# Redesigning a two-helix contact surface against a Saganbacteria polymerase beta nucleotidyltransferase domain

The target is a polymerase beta nucleotidyltransferase domain-containing protein from Saganbacteria.

Target sequence: MFKRKLKMVTKEKADKVVDEIKKAVEPDEIYLFGSYVSGQTKENSDLDICIIKNDVKDKHQLLLKAKKSLINIGLPIDMLLFSKEGFTRRQNIWGSVQYEIFHKGRKVYGK

Starting minibinder: MEEEDLEKFKDLLERMKEANSPKEFEKLLKEAQKILRFVSENSSKSVLKYFVYLFNKMLDIKEEKLN

Backbone model:
């Protein structure tokens, strides 16, 4: 086995990211979306993650906590955070980021 | 051309922000989405990203006004 490029998003790294977010954030749901899900990952592609969590008092602080928990994984990560109601309100509006996540993404945690 | 589409798109987005009824909002939304789809099919990725950015920013601003 030859050394593989470590800059690519692998399933193993994606799974680890999901596990770390579950611990740090205690989310209600997690979606992956973007190039990883569509199968168009390139070297240096971001892993795009949507976190759904209700009753967040300080969205900025929570996202910072999540980003800190992921600093040693070695992936560029793009994270979004919505309440369930906020996500649901836009999930069928074509052109919204929530539409892309709901219809083209992959739910990897939650109901 | 893209400049004309952008000016029309921005006008629709401003009217959506100020819309007073769900029916008016939905009518303007469908017009804006027609432009967004046209751009997605006929323009570069960077131009599309700017239109998408404006569209999603409008959605955020509209929600702030309702709160």
């Amino acid at each position: 086995m030859f050394k593989r490029k470590l800059k690519m998003v692998t399933k193993e790294k994606a799974d680890k990211v999901v596990d770390e977010i579950k611990k740090a954030v205690e989310p209600d749901e997690i979606y992956l979306f973007g190039s990883y899900v569509s199968g168009q990952t390139k070297e240096n592609s971001d892993l795009d993650i949507c976190i759904i969590k209700n009753d967040v008092k300080d969205k900025h602080q929570l996202l910072l906590k999540a980003k800190k928990s992921l600093i040693n994984i070695g992936l560029p990560i793009d994270m979004l955070l919505f309440s369930k109601e906020g996500f649901t309100r836009r999930q069928n509006i074509w052109g919204s980021v929530q539409y892309e996540i709901f219809h083209k993404g992959r739910k990897v945690y939650g109901k | 051309m893209e400049e004309e589409d952008l000016e029309k798109f921005k006008d629709l987005l401003e009217r959506m922000k100020e819309a007073n009824s769900p029916k008016e909002f939905e009518k303007l939304l469908k017009e804006a989405q027609k432009i967004l789809r046209f751009v997605s099919e006929n323009s570069s990725k960077s131009v599309l990203k700017y239109f998408v950015y404006l569209f999603n920013k409008m959605l955020d601003i509209k929600e702030e006004k309702l709160n």

Structures and outcomes alike are computed here, and nothing has been measured in a lab.

## Binder helices 2 and 3

The first mutant carries three substitutions: serine 40 to glutamate and glutamate 41 to lysine on binder helix 2, and asparagine 56 to glutamate on helix 3. Ser40 only grazes target Trp94 and Glu41 has no steady partner. Asn56 does more: its side chain hydrogen-bonds to the backbone of target Gly95 and Val97 and rests against Ser96. The mutant ranks far worse than the starting design, which stays the incumbent. The model gives no placement it trusts, so there are no new contacts to read. Trading Asn56's neutral amide for a charge may cost those hydrogen bonds, but the three changes aren't separated.

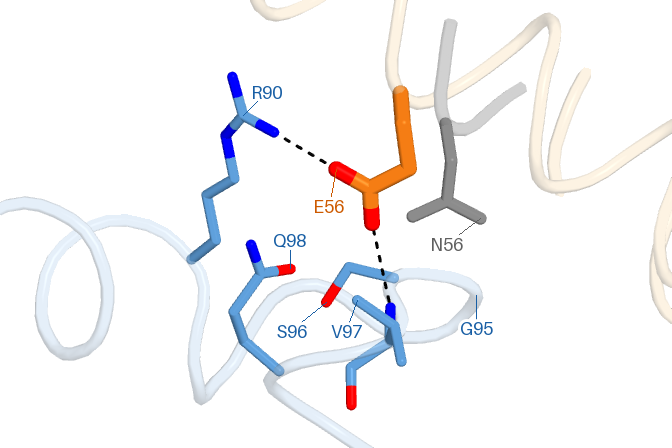
Asparagine 56 to glutamate near target Arg90, Gly95, Ser96, Val97 and Gln98, with the old side chain gray, the new one orange and the target's residues blue. Each close-up shows one of several predicted models, with close polar atoms joined by dashes; a bond that most other predictions lack is treated as absent in the text.

Next, leucine becomes isoleucine at two binder positions, 29 and 59. Leu29 on helix 2 lightly touches target Ile93. Leu59 on helix 3 packs against target Arg90 and Ser96, and its own backbone hydrogen-bonds to Arg90. The pair is predicted to be strongly deleterious, and the incumbent stays. Again no reliable pose comes out. Isoleucine is as greasy as leucine but branches differently, so shape is a likelier problem than polarity.

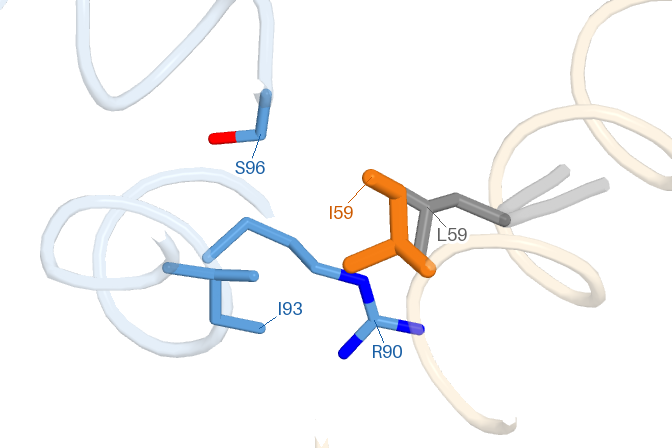
Leucine 59 to isoleucine beside target Arg90, Ile93 and Ser96.

The third mutant combines glutamine 33 to tryptophan, arginine 37 to valine and phenylalanine 55 to leucine. In the incumbent, Gln33 and Arg37 both lie against target Trp94, and Gln33 also hydrogen-bonds to that residue's backbone. Phe55, on helix 3, packs on target Ile93 and Gly95. This mutant is predicted to bind far more weakly, and it is dropped. With no dependable pose, the cause stays open; tryptophan's bulk in place of a slim, polar glutamine is one plausible contributor.

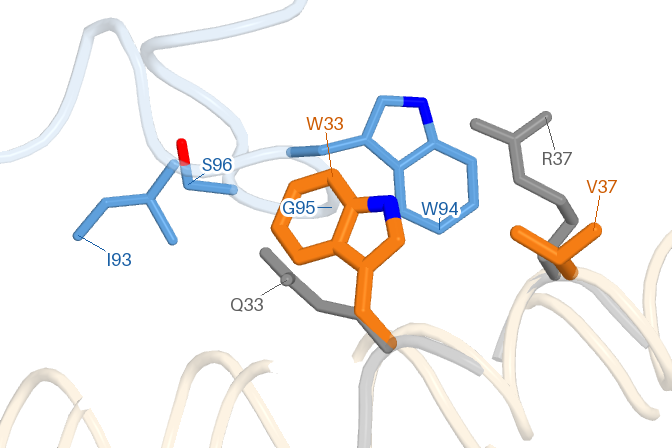
Glutamine 33 to tryptophan and arginine 37 to valine, laid onto the earlier pose, near target Ile93, Trp94, Gly95 and Ser96.

## Position 55 and its neighbours

Here phenylalanine 55 to threonine is tried alone, replacing the ring that covers target Ile93 and Gly95. The substitution is predicted to be about neutral, and the incumbent is kept. Thr55 makes only slight contact with Gly95. Elsewhere, binder Lys49 gains a salt bridge with target Asp78, and Val52 and Asn56 now pack on Val97. In return, Asn56 loses its hydrogen bond to Gly95 and its packing on Ser96, which Leu59 also leaves. The gains may offset what the smaller side chain gives up.

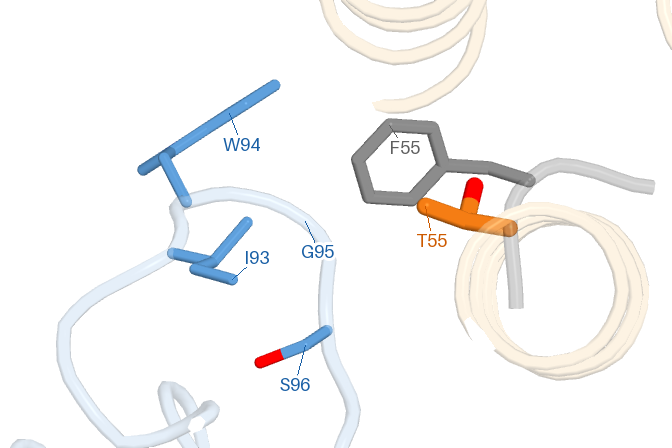
Phenylalanine 55 to threonine near target Ile93, Trp94, Gly95 and Ser96.

Another triple follows: arginine 37 to tyrosine, phenylalanine 55 to serine and leucine 59 to tyrosine. The residues replaced are the Arg37 that lies on target Trp94, the Phe55 on Ile93 and Gly95, and the Leu59 on Arg90 and Ser96. The mutant ranks far worse and isn't carried forward. Its pose can't be trusted. Since small, polar threonine was tolerated at 55, serine there is perhaps not the main fault, which points towards 37, 59 or the combination.

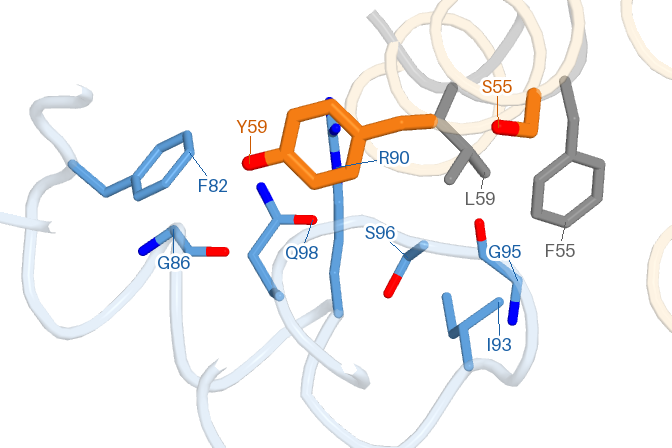
Leucine 59 to tyrosine and phenylalanine 55 to serine, laid onto the earlier pose, with target Arg90, Ile93, Gly95 and Ser96 among the residues drawn.

The next mutant has leucine 36 to lysine, leucine 59 to tyrosine and glutamate 63 to arginine. Leu36 packs on target Trp94, Leu59 covers Arg90 and Ser96, and Glu63 forms salt bridges with target Arg89 and Arg90. The modelled interaction gets much weaker, so the incumbent holds. No confident arrangement replaces the old one. Arginine at 63 would put positive charge opposite two arginines, and repulsion is a reasonable suspect, though not an isolated one.

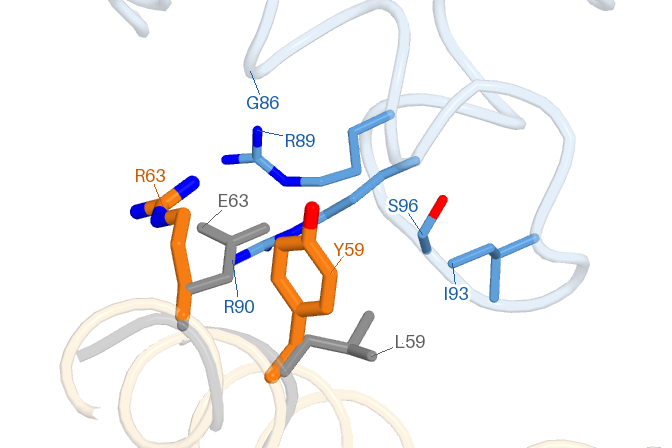
Leucine 59 to tyrosine and glutamate 63 to arginine, laid onto the earlier pose, near target Arg89, Arg90, Ile93 and Ser96.

## Across from Arg90

This double mutant pairs glutamine 33 to isoleucine with aspartate 60 to glutamine. Gln33 both packs on target Trp94 and hydrogen-bonds to its backbone; Asp60, on helix 3, forms a salt bridge with target Arg90. The pair is predicted to be severely deleterious, and the incumbent remains. The binding pose is no longer settled. Isoleucine's side chain can't hydrogen-bond and glutamine carries no charge, so either loss could matter.

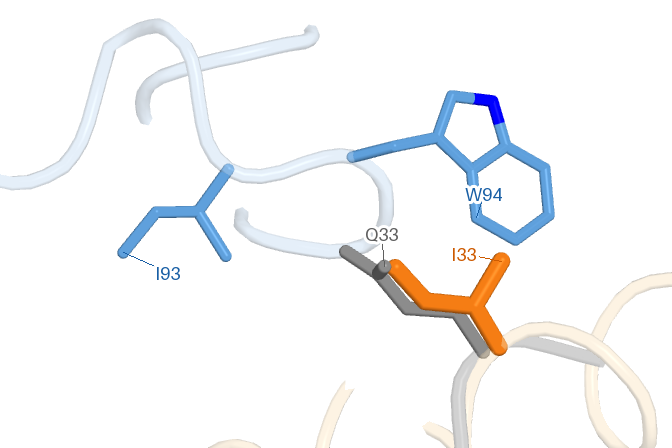
Glutamine 33 to isoleucine, laid onto the earlier pose, near target Ile93 and Trp94.

Aspartate 60 to tyrosine comes by itself, so its effect can be read directly. The residue it replaces has one job at the interface, the salt bridge with target Arg90. The mutant ranks worse, and the incumbent stands. Tyr60 finds no steady contact on the target. Loss of the negative charge facing Arg90 is the simplest explanation.

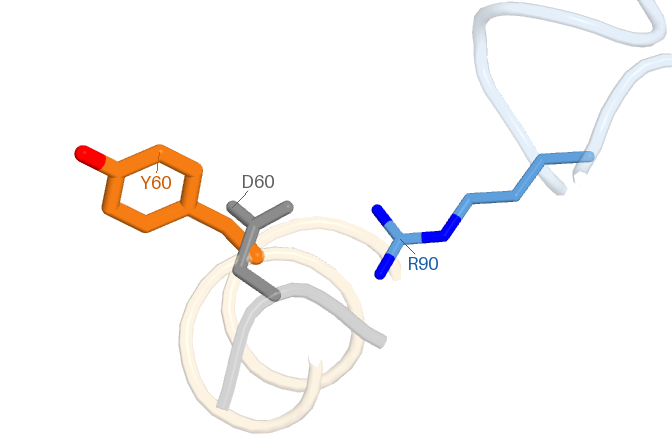
Aspartate 60 to tyrosine near target Arg90.

Serine 21 to threonine is also a lone substitution, in the loop before helix 2, where Ser21 has no steady target contact. It is predicted to change essentially nothing, and the incumbent is retained. Thr21 doesn't reach the target either, which fits so small a change away from the interface.

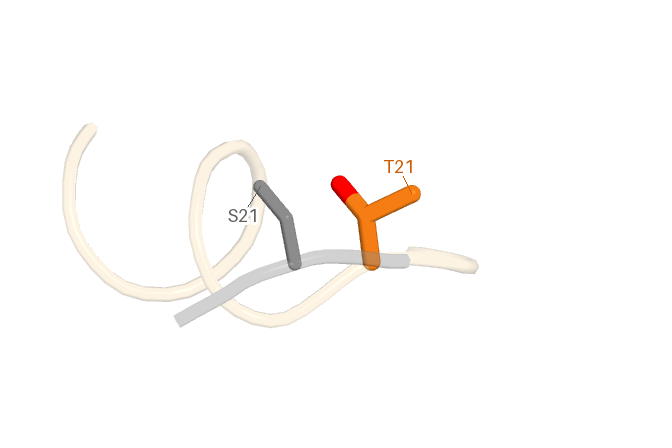
Serine 21 to threonine, with no target residue close enough to be drawn.

Two substitutions come next, leucine 29 to valine and aspartate 60 to serine. Leu29 has its light contact with target Ile93, and Asp60 its salt bridge with Arg90. The mutant is predicted to bind much more weakly, and it is set aside. There is no reliable pose to inspect. Serine, like tyrosine before it, lacks the charge to pair with Arg90, though the change at 29 may contribute.

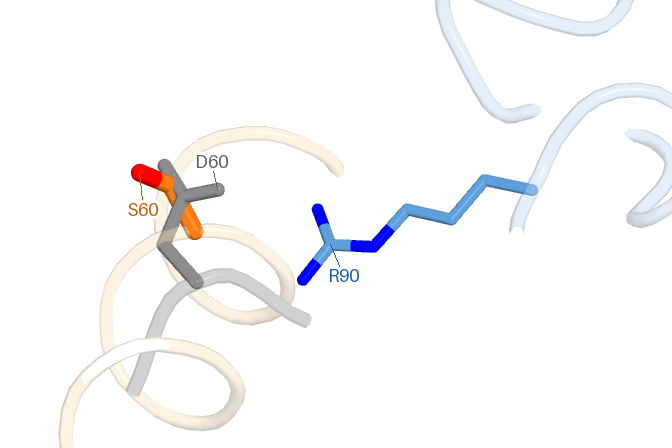
Aspartate 60 to serine near target Arg90.

## The acidic side of the site

Valine 52 to arginine is tested alone on helix 3. Val52 makes only marginal contact with target Gly95. This mutant ranks better and becomes the incumbent. Arg52 packs on target Ser96, Val97 and Glu100 and forms a salt bridge with Glu100. Nearby, Lys49 now pairs with target Asp48 and Asp78, while Asn56 picks up packing on Val97 but loses its hydrogen bond to Gly95, and Leu59 no longer rests on Ser96. A long, positive side chain probably suits this acidic side better than a short, greasy one.

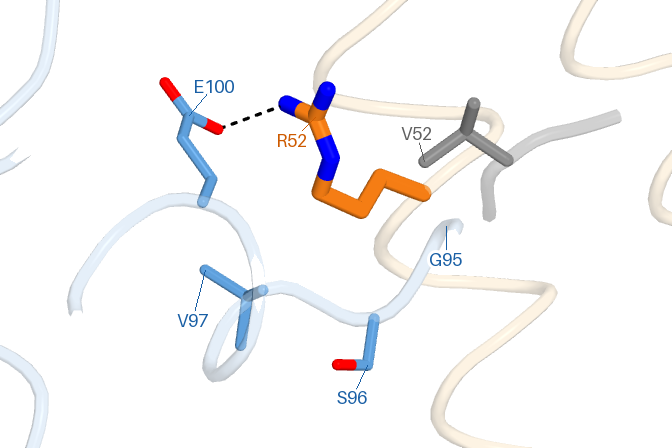
Valine 52 to arginine near target Gly95, Ser96, Val97 and Glu100.

On that new background, a triple mutant has arginine 37 to lysine, phenylalanine 55 to tyrosine and glutamate 63 to glutamine. Arg37 packs on target Trp94, Phe55 on Ile93, Gly95 and Ser96, and Glu63 holds its salt bridges with Arg89 and Arg90. The result is predicted to be deleterious, so the incumbent stays. Lys37 still covers Trp94, but Tyr55 keeps only Gly95, and Gln63 has hydrogen bonds to the two arginines in place of salt bridges. The lost charge at 63 and the thinner contact at 55 are both candidates.

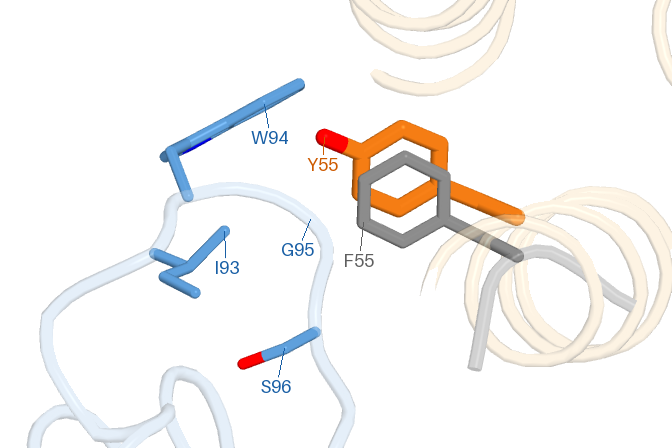
Phenylalanine 55 to tyrosine near target Ile93, Trp94, Gly95 and Ser96.

The next three substitutions are asparagine 20 to threonine, phenylalanine 25 to methionine and asparagine 56 to glutamine. Binder residues 20 and 25 have no steady target contact; Asn56 hydrogen-bonds to the backbone of Val97 and packs on it. The mutant is predicted to bind more tightly and takes over as the incumbent. Thr20 and Met25 still touch nothing. Gln56 keeps the Val97 contacts, adds packing on Ser96 and hydrogen-bonds to target Gln98. Glutamine's extra length likely helps, but the other two changes can't be ruled out.

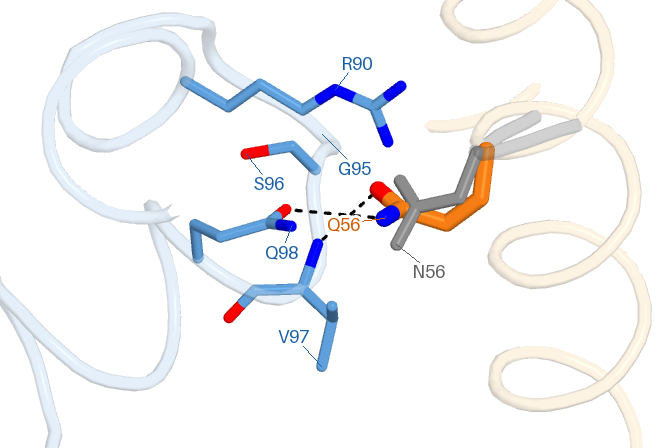
Asparagine 56 to glutamine near target Arg90, Gly95, Ser96, Val97 and Gln98.

## Helix 3 against the Ser96 and Val97 stretch

Here serine 40 to leucine, lysine 49 to valine and glutamine 56 to tyrosine arrive together. Ser40 has no steady contact, Lys49 bridges to target Asp48 and Asp78, and Gln56 has the contacts with Ser96, Val97 and Gln98 just described. The mutant ranks far worse and is discarded. The model can't place it with confidence. Valine has no charge to offer the two aspartates, one probable cost among three changes.

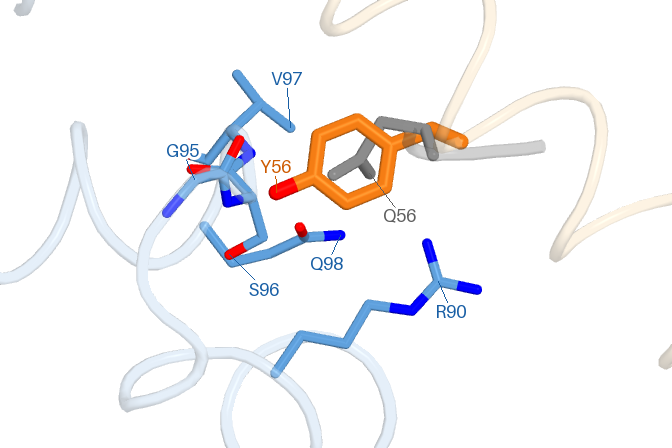
Glutamine 56 to tyrosine, laid onto the earlier pose, near target Arg90, Gly95, Ser96, Val97 and Gln98.

Glutamine 33 to asparagine is then joined with leucine 59 to isoleucine. Gln33 keeps its packing and backbone hydrogen bond at target Trp94, while Leu59 now lies on Arg90 and Ile93. The modelled interaction gets far weaker, and the incumbent is unchanged. No trustworthy pose remains. Asparagine has the same amide on a shorter chain, so reach may be the issue at 33.

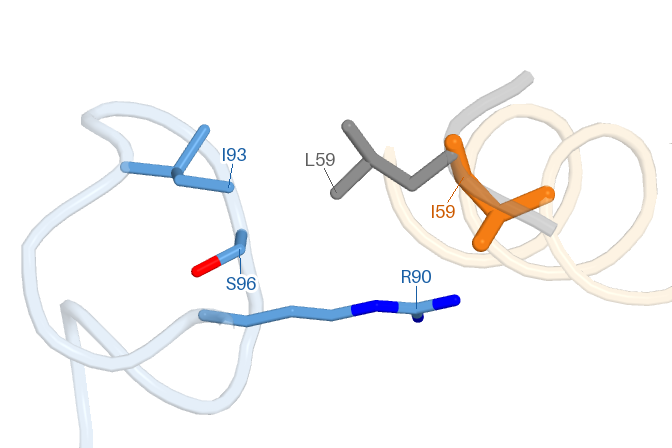
Leucine 59 to isoleucine, laid onto the earlier pose, near target Arg90, Ile93 and Ser96.

Three greasy positions change in the following mutant: leucine 36 to glutamine, phenylalanine 55 to leucine and leucine 59 to valine. Leu36 packs on target Trp94 and Gly95, Phe55 on Ile93, Gly95 and Ser96, and Leu59 on Arg90 and Ile93. It is predicted to be highly deleterious and goes no further. Gln36 stays on Trp94 and hydrogen-bonds to Gly95's backbone, and Val59 keeps both partners, but Leu55 retains only Gly95. Binder Arg52 also loses its packing on Ser96 and Val97, and Lys45 a hydrogen bond to target Gln40. Smaller side chains may cover less surface, yet these contacts don't fully explain so large a drop.

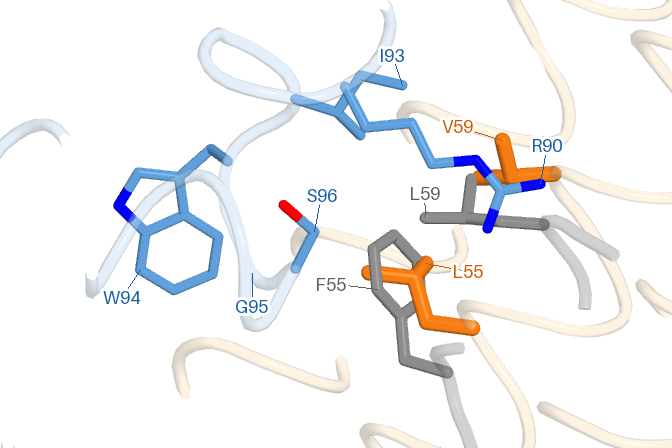
Phenylalanine 55 to leucine and leucine 59 to valine near target Arg90, Ile93, Trp94, Gly95 and Ser96.

## Around Asp48 and Glu100

Lysine 45 to arginine and arginine 52 to glutamine are made together on helix 3. Lys45 hydrogen-bonds to target Gln40, and Arg52 packs on Ser96 and Val97 while bridging to Glu100. This mutant ranks better and becomes the incumbent. Arg45 packs on target Gly34 and forms salt bridges with Asp48 and Glu100; Gln52 keeps a hydrogen bond to Glu100. The positive partner for Glu100 has in effect moved from 52 to 45, which may be why losing Arg52 is affordable.

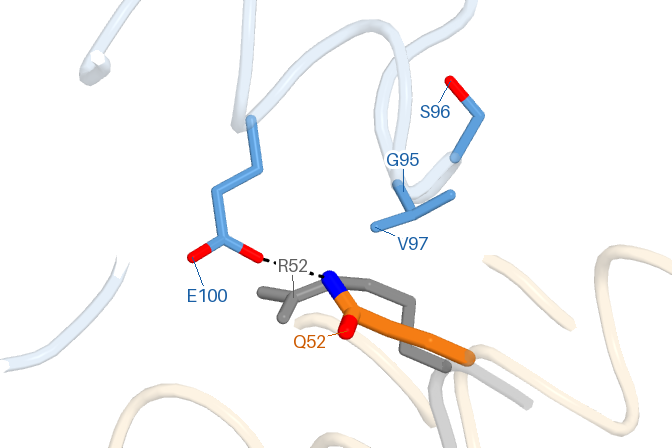
Arginine 52 to glutamine near target Gly95, Ser96, Val97 and Glu100.

Another triple has glutamine 52 to leucine, glutamine 56 to asparagine and glutamate 63 to tryptophan. Gln52 hydrogen-bonds to target Glu100, Gln56 engages Ser96, Val97 and Gln98, and Glu63 bridges to Arg89 and Arg90. The mutant is predicted to bind more weakly, leaving the incumbent in place. The pose shifts: Leu52 packs on Gly95, Asn56 hydrogen-bonds to the backbone of Gly95 and Val97, and Trp63 lies over Arg89, Arg90 and Ile93. Leu29 and Leu59 gain packing, while Gln33, Leu36 and Arg45 each lose some. Trp63 brings surface but no negative charge for the arginines, a likely part of the cost.

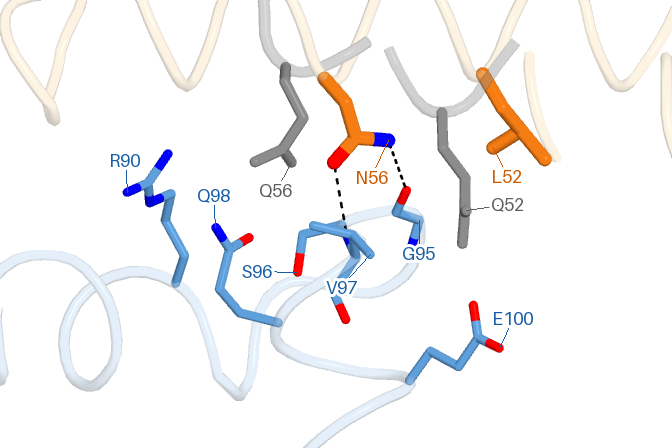
Glutamine 56 to asparagine and glutamine 52 to leucine near target Arg90, Gly95, Ser96, Val97, Gln98 and Glu100.

## The best design

The overall best is the mutant that introduced Arg45 and Gln52, built on the earlier Thr20, Met25 and Gln56. It is predicted to bind far more tightly than the starting design.

Final sequence: MEEEDLEKFKDLLERMKEATSPKEMEKLLKEAQKILRFVSENSSRSVLKYFQYLFQKMLDIKEEKLN

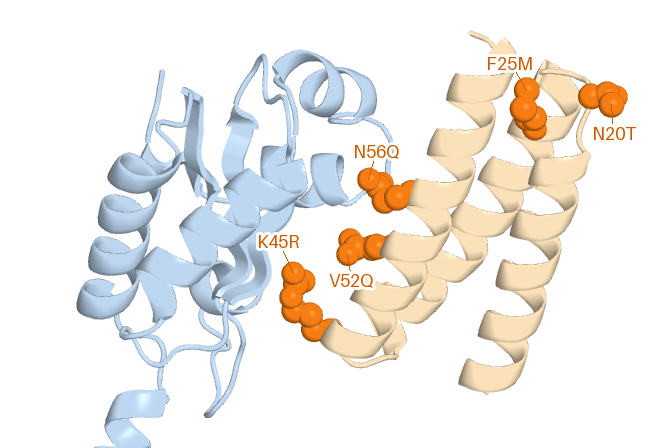
The whole final complex, target pale blue and binder pale orange, with the side chains that differ from the start as orange spheres.

## What this target wants from a binder

The predictions favor a binder that matches charge at both ends of the site and fits closely in between. Opposite target Arg89 and Arg90, they favor acids at 60 and 63. Tyrosine at 60 ranks worse on its own, and every mutant that removes either acid loses ground, though the others carry further changes.

Opposite Asp46, Asp48, Asp78 and Glu100, they favor positive side chains at 45 and 49. Position 52 does well with arginine, or with glutamine once Arg45 is present; leucine there appears only in a weaker combination.

In the middle, glutamine at 56 looks well suited to Ser96, Val97 and Gln98, while glutamate and tyrosine appear only in mutants that fail badly. Around Trp94, the safest reading is to keep Gln33, Leu36 and Arg37, since no mutant that changes them gains, though none tests them singly. Leu59 deserves the same caution: isoleucine, valine and tyrosine all occur in much weaker mutants. Position 55 is less clear, because threonine is neutral alone, while serine, leucine and tyrosine appear only in losing combinations.

What to avoid, on these predictions, is removing or reversing a charge that already has a partner, or reshaping several contact residues at once.